# Redesigning a minibinder against a Pseudomonadales hydrolase

The starting design is a 92-residue minibinder modelled against an AB hydrolase-1 domain-containing protein from Pseudomonadales.

Target: MRPSEWQSRGKTRTINGFRIFTMDEGEPGQETILLIHGFPTASWDWHKIWPALRQAHRVVAMDMLGFGFSEKPASHRYSIHQQADIVEGVVRQLGLDRFHVLAHDYGDTVAQELLARQKLELPLAWFGELPGIGHYPQVEAPDNVARSYLSFLEKVSG

Starting design: QEPVVRLRFRLADVDDVDDDTDNPVLARAIRFVKNLAAILRAYGVDLEDDEVEIDVLDPEQGRVVIRLNGRPIHIQFFPGGLFIITDLPTRR

The two are predicted to dock like this:
């Protein structure tokens, strides 16, 4: 798949006055997984794992401010706080009230900011480590990541 | 399932918790809590009454439960990333 094909599947939305590229694919009634990319990449990082997640879930991602197909304001200072504002803005505009988070690299810190803002009112989250996989496991071993995550969701949801 | 390792402490004391342990999953979970505490402090949140429990459920799979005041956060750590299963309440 090419990045231009990825772009054609998404939408650019106005979030907090910025143009933010979003991916949102799913069927009514599916539980939602929110994907938060790392630095210096974009939602494209998820393209190999996306089909596996989509089999049973609504999958939502965005390009954070200054990345990928999203707006890149000149003379702008990016912060974890602002990126968390963007992610919350996407969540609100899409009407997401329940979702799971998959985060990578810089996105891990954004996810931690979201948890801190909720100050422990959040229900459940899961984690795991995949042996023998490098820094970008969703790119290097997408099937292993998808299988581990979906197996984990089954155990928590059961 | 019974945890392989369990650690309890006050969130206000997290900087005193040694994250250089021989359990790499526990060490990463401690560092996660340290970062969370730093963020909360940056927002001016008082941590004095917050209690933390870290349960390592599966060190090979990297599965941990972090309970903050009894509320569980299930995390699966990966190299360079994490899965968090959460239900974010929408502010009205």
């Amino acid at each position: 798949m090419r990045p231009s094909e990825w772009q054609s599947r998404g939408k650019t939305r106005t979030i907090n006055g910025f143009r933010i590229f979003t991916m949102d694919e799913g069927e009514p009634g599916q539980e939602t997984i929110l994907l938060i990319h790392g630095f210096p990449t974009a939602s494209w990082d998820w393209h190999k794992i996306w089909p596996a997640l989509r089999q049973a879930h609504r999958v939502v991602a965005m390009d954070m401010l200054g990345f990928g197909f999203s707006e890149k304001p000149a003379s702008h200072r990016y912060s974890i706080h602002q990126q968390a504002d963007i992610v919350e803005g996407v969540v609100r505009q899409l009407g997401l009230d329940r979702f799971h988070v998959l985060a990578h690299d810089y996105g891990d810190t954004v996810a931690q900011e979201l948890l801190a803002r909720q100050k422990l009112e959040l229900p459940l989250a899961w984690f795991g480590e995949l042996p023998g996989i490098g820094h970008y496991p969703q790119v290097e071993a997408p099937d292993n990541v998808a299988r581990s995550y979906l197996s984990f969701l089954e155990k928590v949801s059961g | 399932q019974e945890p392989v390792v369990r650690l309890r402490f006050r969130l206000a004391d997290v900087d005193d918790v040694d994250d250089d342990t021989d359990n790499p999953v526990l060490a990463r979970a401690i560092r996660f809590v340290k970062n969370l505490a730093a963020i909360l402090r940056a927002y001016g949140v008082d941590l004095e009454d917050d209690e933390v429990e870290i349960d390592v459920l599966d060190p090979e799979q990297g599965r941990v439960v972090i309970r903050l005041n009894g509320r569980p956060i299930h995390i699966q750590f990966f190299p360079g990333g994490l899965f968090i299963i959460t239900d974010l309440p929408t502010r009205r």

The binder's second helix lies along the target helix bearing Gln112 and Ala116, while its fifth strand pairs with the target's Val101 and Ala103. All structures and binding effects here are computed, not measured.

Each step modifies the template, the best design so far. Substituted residues are the binder's, and their contact partners are the target's.

## Step 1: Tyr43Trp, Leu68Tyr

Helical Tyr43 hydrogen-bonds to His81, Glu113 and Arg117, while strand residue Leu68 has no steady partner. What do larger rings do?

Result: Predicted affinity falls, and the binder cannot be placed reliably. Losing the tyrosine hydroxyl may matter, though either substitution could be responsible.

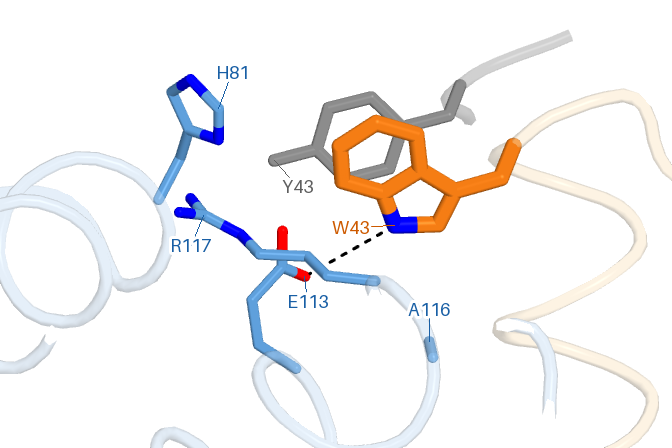
Tyr43Trp near His81, Glu113 and Arg117, with the old side chain gray, the new one orange and target residues blue. Throughout, dashed lines are the polar contacts of just the one model drawn; the description keeps to bonds found in a majority of the models.

## Step 2: Asp49Glu, Ile85Thr, Leu88Trp

Loop residue Asp49 has no steady partner, strand residue Ile85 touches His100 and Phe152, and loop residue Leu88 touches Phe99 and Gln118. How does this trio fare?

Result: It is expected to enhance affinity and becomes the template. The binder shifts, Thr85 hydrogen-bonds to His100, Trp88 meets Leu115, and binder Arg28 gains a salt bridge with Asp108. Any of these may help; Glu49 remains unengaged.

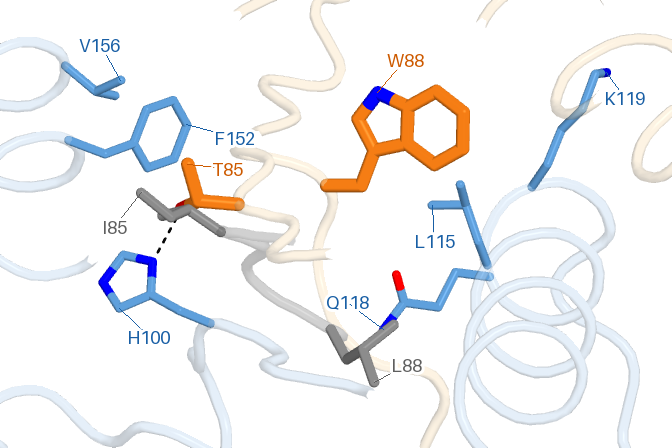
Leu88Trp and Ile85Thr near His100, Leu115 and Gln118, with the old binder overlaid on the new pose.

## Step 3: Tyr43Arg, Gln61Glu

Tyr43 now hydrogen-bonds to Glu113 and Arg117 and touches Leu120 and Phe127; loop residue Gln61 is free. What happens when both become charged?

Result: This variant is expected to be a weaker binder. Arg43 forms a salt bridge with Glu113, and Glu61 with Lys155, but Arg43 also approaches Arg117, which may repel it.

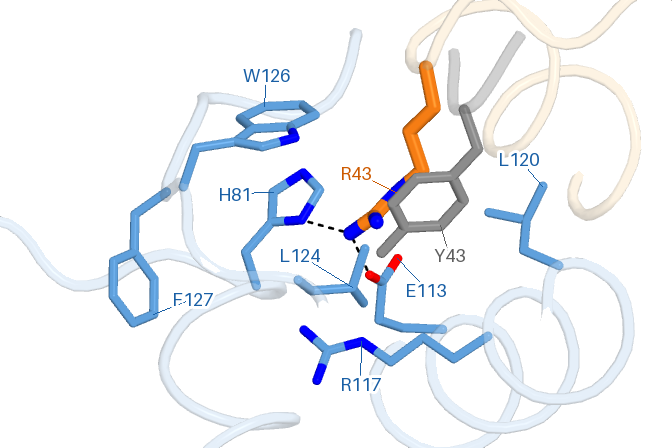
Tyr43Arg beside Glu113, Arg117 and Leu120.

## Step 4: Leu36Arg, Gly81Ile

Helical Leu36 rests on Ala116, and strand residue Gly81 grazes Ala103, His104, Asp105 and Asp108. What does added bulk do?

Result: Predicted affinity falls sharply, with no dependable binding arrangement. Arginine may disrupt a nonpolar contact, or isoleucine may crowd the paired strands.

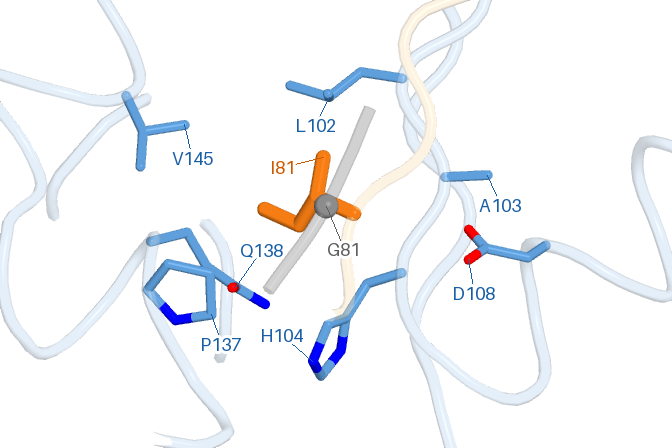
Gly81Ile near Ala103, His104 and Asp108.

## Step 5: Tyr43Arg, Arg63Phe

Tyr43 again starts bonded to Glu113 and Arg117, while strand residue Arg63 lacks steady contacts. How does this pairing compare?

Result: It is expected to reduce affinity, although Phe63 reaches Phe152 and Lys155. Arg43 bonds to His81 and Glu113 but again nears Arg117. Tyrosine's neutral hydroxyl probably suits this mix of charges better.

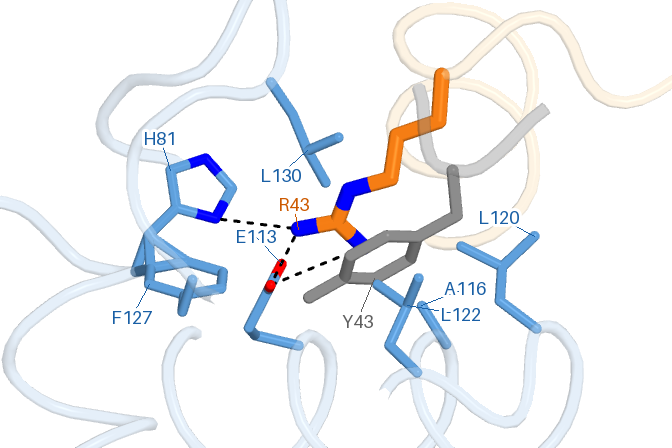
Tyr43Arg with His81, Glu113 and Leu122.

## Step 6: Leu68Ile, Ile84Val

Leu68 now touches Lys119, and Ile84 pairs its backbone with Val101. What follows from two conservative strand substitutions?

Result: The pair is predicted to be damaging. Both contacts persist and Val84 adds Leu115, so the contacts do not explain the decline.

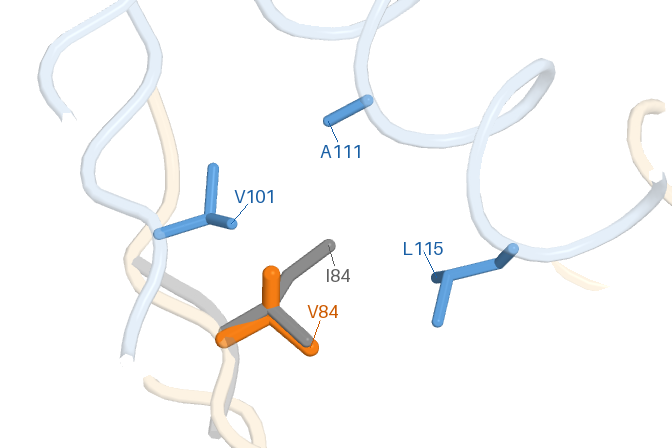
Ile84Val among Val101, Ala111 and Leu115.

## Step 7: Phe83Ala, Thr90Ala

Strand residue Phe83 lies against His100, Val101 and Leu102. Loop residue Thr90 hydrogen-bonds to the Leu96 and Asp97 backbone and touches Phe99. What do two alanines do?

Result: Predicted affinity rises, making this the template. Ala83 meets Tyr149 and Phe152, and Ala90 bonds to Asp97 backbone to backbone. Less bulk may allow the accompanying shift, in which binder Gln61 and Gln76 hydrogen-bond to Ser148 and binder Arg71 reaches Trp126.

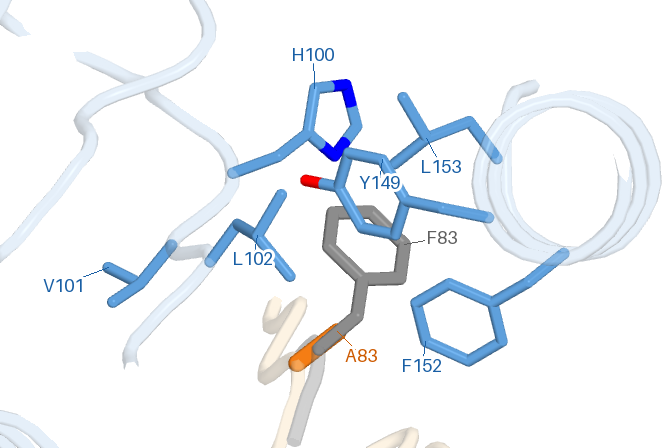
Phe83Ala near Leu102, Tyr149 and Phe152.

## Step 8: Leu82Ile, Ala90Ile

Strand residue Leu82 pairs with Ala103 and touches Asp108, while Ala90 bonds to Asp97. How do isoleucines compare?

Result: They are expected to reduce affinity greatly. Ile82 keeps those contacts, but Ile90 trades Asp97 for Glu88 and Phe99, and binder Pro89 loses its bond to Gln118. A displaced loop may be the cause.

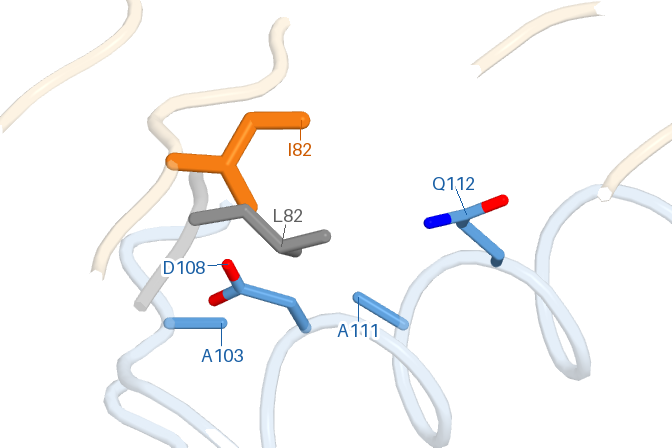
Leu82Ile beside Ala103 and Asp108.

## Step 9: Asn35His, Gly80Leu

Helical Asn35 hydrogen-bonds to Gln112, and the loop backbone at Gly80 bonds to His104 and Asp105. What do bigger side chains change?

Result: They are predicted to be tolerated, with no clear gain, so the template stays. His35 keeps its bond and adds Thr109; Leu80 retains only Asp105. Gains and losses may cancel.

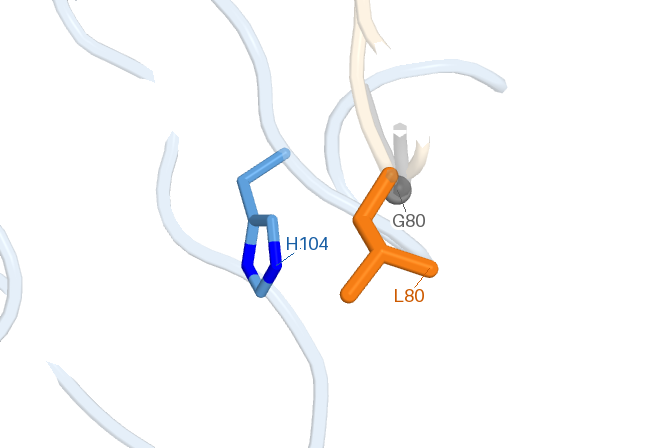
Gly80Leu next to His104.

## Step 10: His74Arg, Gly80Asn, Ile84Leu

Strand residue His74 touches Phe152 and Val156, Gly80 bonds to His104 and Asp105, and Ile84 contacts Val101 and Ala111. What is the combined effect?

Result: Predicted affinity falls steeply, even though Asn80 adds contacts with His104 and His135. Arg74 loses Phe152, Leu84 exchanges Ala111 for Leu115, and binder Pro89 releases Gln118. These changes may outweigh the additions.

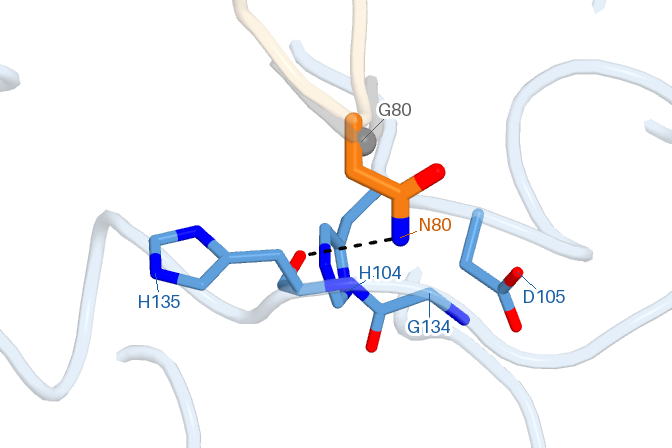
Gly80Asn near His104, Asp105 and His135.

## Step 11: Asp50Leu, Gln76Glu

Loop residue Asp50 forms a salt bridge with Lys119, while strand residue Gln76 bonds to Ser148 and touches Phe152. What does relocating a negative charge do?

Result: The variant is expected to be a much weaker binder. Glu76 keeps both partners, but Leu50 has none, and binder Leu40 also loses Lys119. The missing salt bridge is a plausible cause.

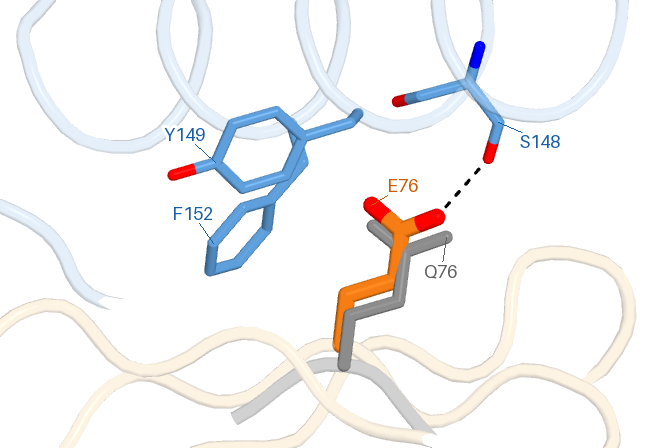
Gln76Glu beside Ser148, Tyr149 and Phe152.

## Step 12: Leu68His, His74Pro, Phe78Leu

Leu68 touches Lys119, His74 touches Phe152 and Val156, and Phe78 touches Leu102. How do these strand substitutions fare?

Result: They are predicted to be highly damaging. His68 disengages, Leu78 only skims Leu102 and Ser148, and the salt bridges from binder Arg28 and Asp50 disappear. Pro74 keeps its partners but, lacking a backbone NH, may distort the strand.

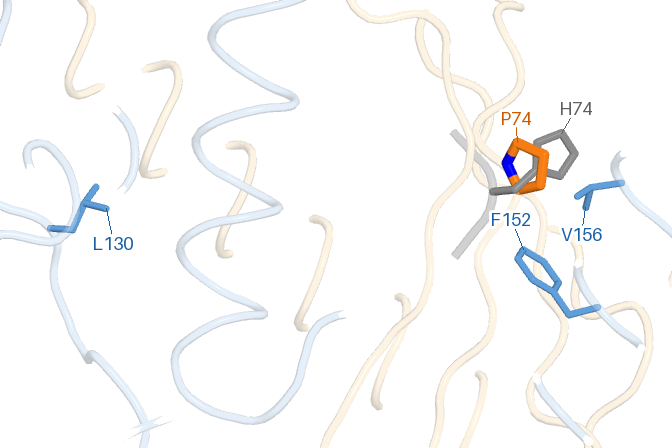
His74Pro near Phe152 and Val156.

## Step 13: Trp88Thr, Pro89Leu

Trp88 lies against Leu115, Gln118, Lys119 and Leu122, while Pro89 bonds to Gln118 and touches Leu122. What does rewriting this loop do?

Result: Predicted affinity falls markedly. Neither new residue holds a steady contact, suggesting that the broad indole and rigid proline together anchor the loop.

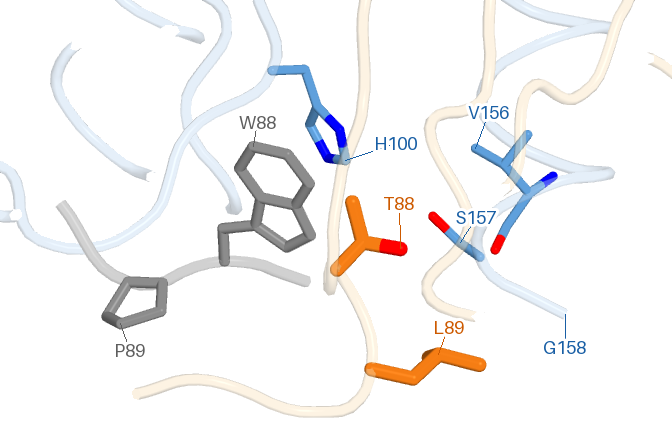
Trp88Thr and Pro89Leu with His100 and Val156, the old binder overlaid on the new pose.

## Step 14: Val45Ala, Ile75Val

Loop residue Val45 brushes Lys119 and Leu120, and strand residue Ile75 brushes Phe152. What happens when both shrink?

Result: The design is expected to be a stronger binder and becomes the template. Both positions remain marginal, so the benefit may be indirect: the binder shifts, and its Arg71 gains a hydrogen bond to the Trp126 backbone.

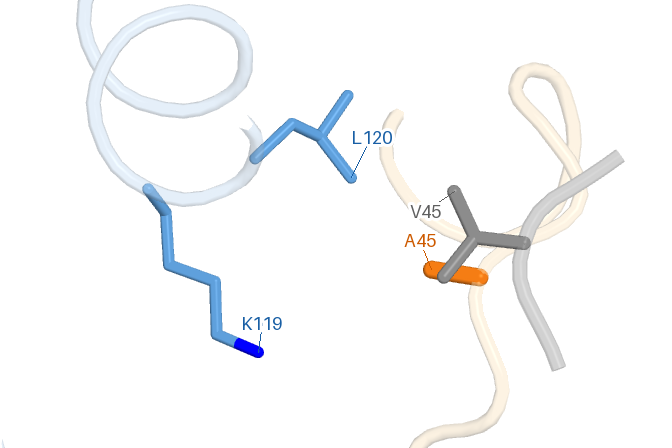
Val45Ala near Lys119 and Leu120.

## Step 15: Ile73Phe, Leu82Asp

Strand residue Ile73 touches Leu115, while Leu82 bonds through its backbone to Ala103 and Asp108. What do a ring and an acid do here?

Result: They are predicted to be severely damaging. Phe73 keeps Leu115, but Asp82 loses both bonds and sits near Asp108, probably causing repulsion. Binder contacts with Trp126 and Phe127 are also lost.

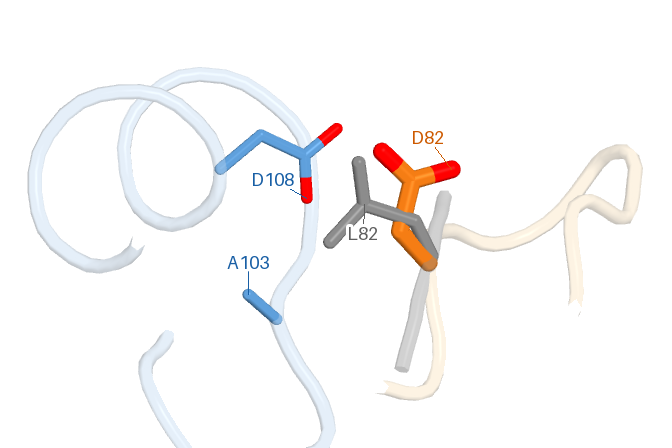
Leu82Asp near Ala103 and Asp108, with the old binder overlaid on the new pose.

## The final design

The best design comes from step 14 and carries Val45Ala, Asp49Glu, Ile75Val, Phe83Ala, Ile85Thr, Leu88Trp and Thr90Ala. Its interface is modelled confidently, and it is expected to be a much stronger binder than the start.

Final design: QEPVVRLRFRLADVDDVDDDTDNPVLARAIRFVKNLAAILRAYGADLEEDEVEIDVLDPEQGRVVIRLNGRPIHVQFFPGGLAITTDWPARR

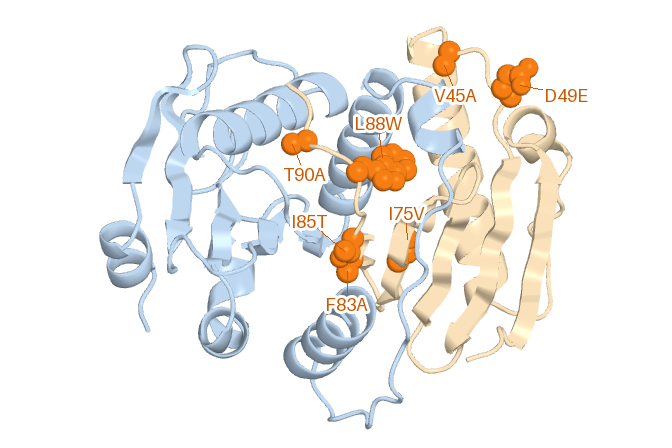
The final complex, with the target pale blue, the binder pale orange and side chains that differ from the start as orange spheres.

## What the target wants from a binder

No substitution is tested alone, so these preferences are inferred. The predictions favor a helix with nonpolar binder residues at 32, 36, 39 and 40 against the target's Gln112 to Leu120, plus binder Tyr43 bonding to target Glu113 and Arg117.

They also favor a binder strand of Leu82, small Ala83, Ile84 and polar Thr85 along the target's His100 to Ala103, followed by Trp88 and Pro89 against target Gln118 and Leu122. Binder Arg28 and Asp50 complement target Asp108 and Lys119, while binder Arg71 engages target Trp126 and binder His74 and Gln76 cover target Phe152.

The predictions argue against arginine at binder position 43, an acid at 82, and replacing Asp50 or the Trp88–Pro89 pair with residues that lose their contacts. More tentatively, they discourage charge at 36 and bulk at 81 or 90.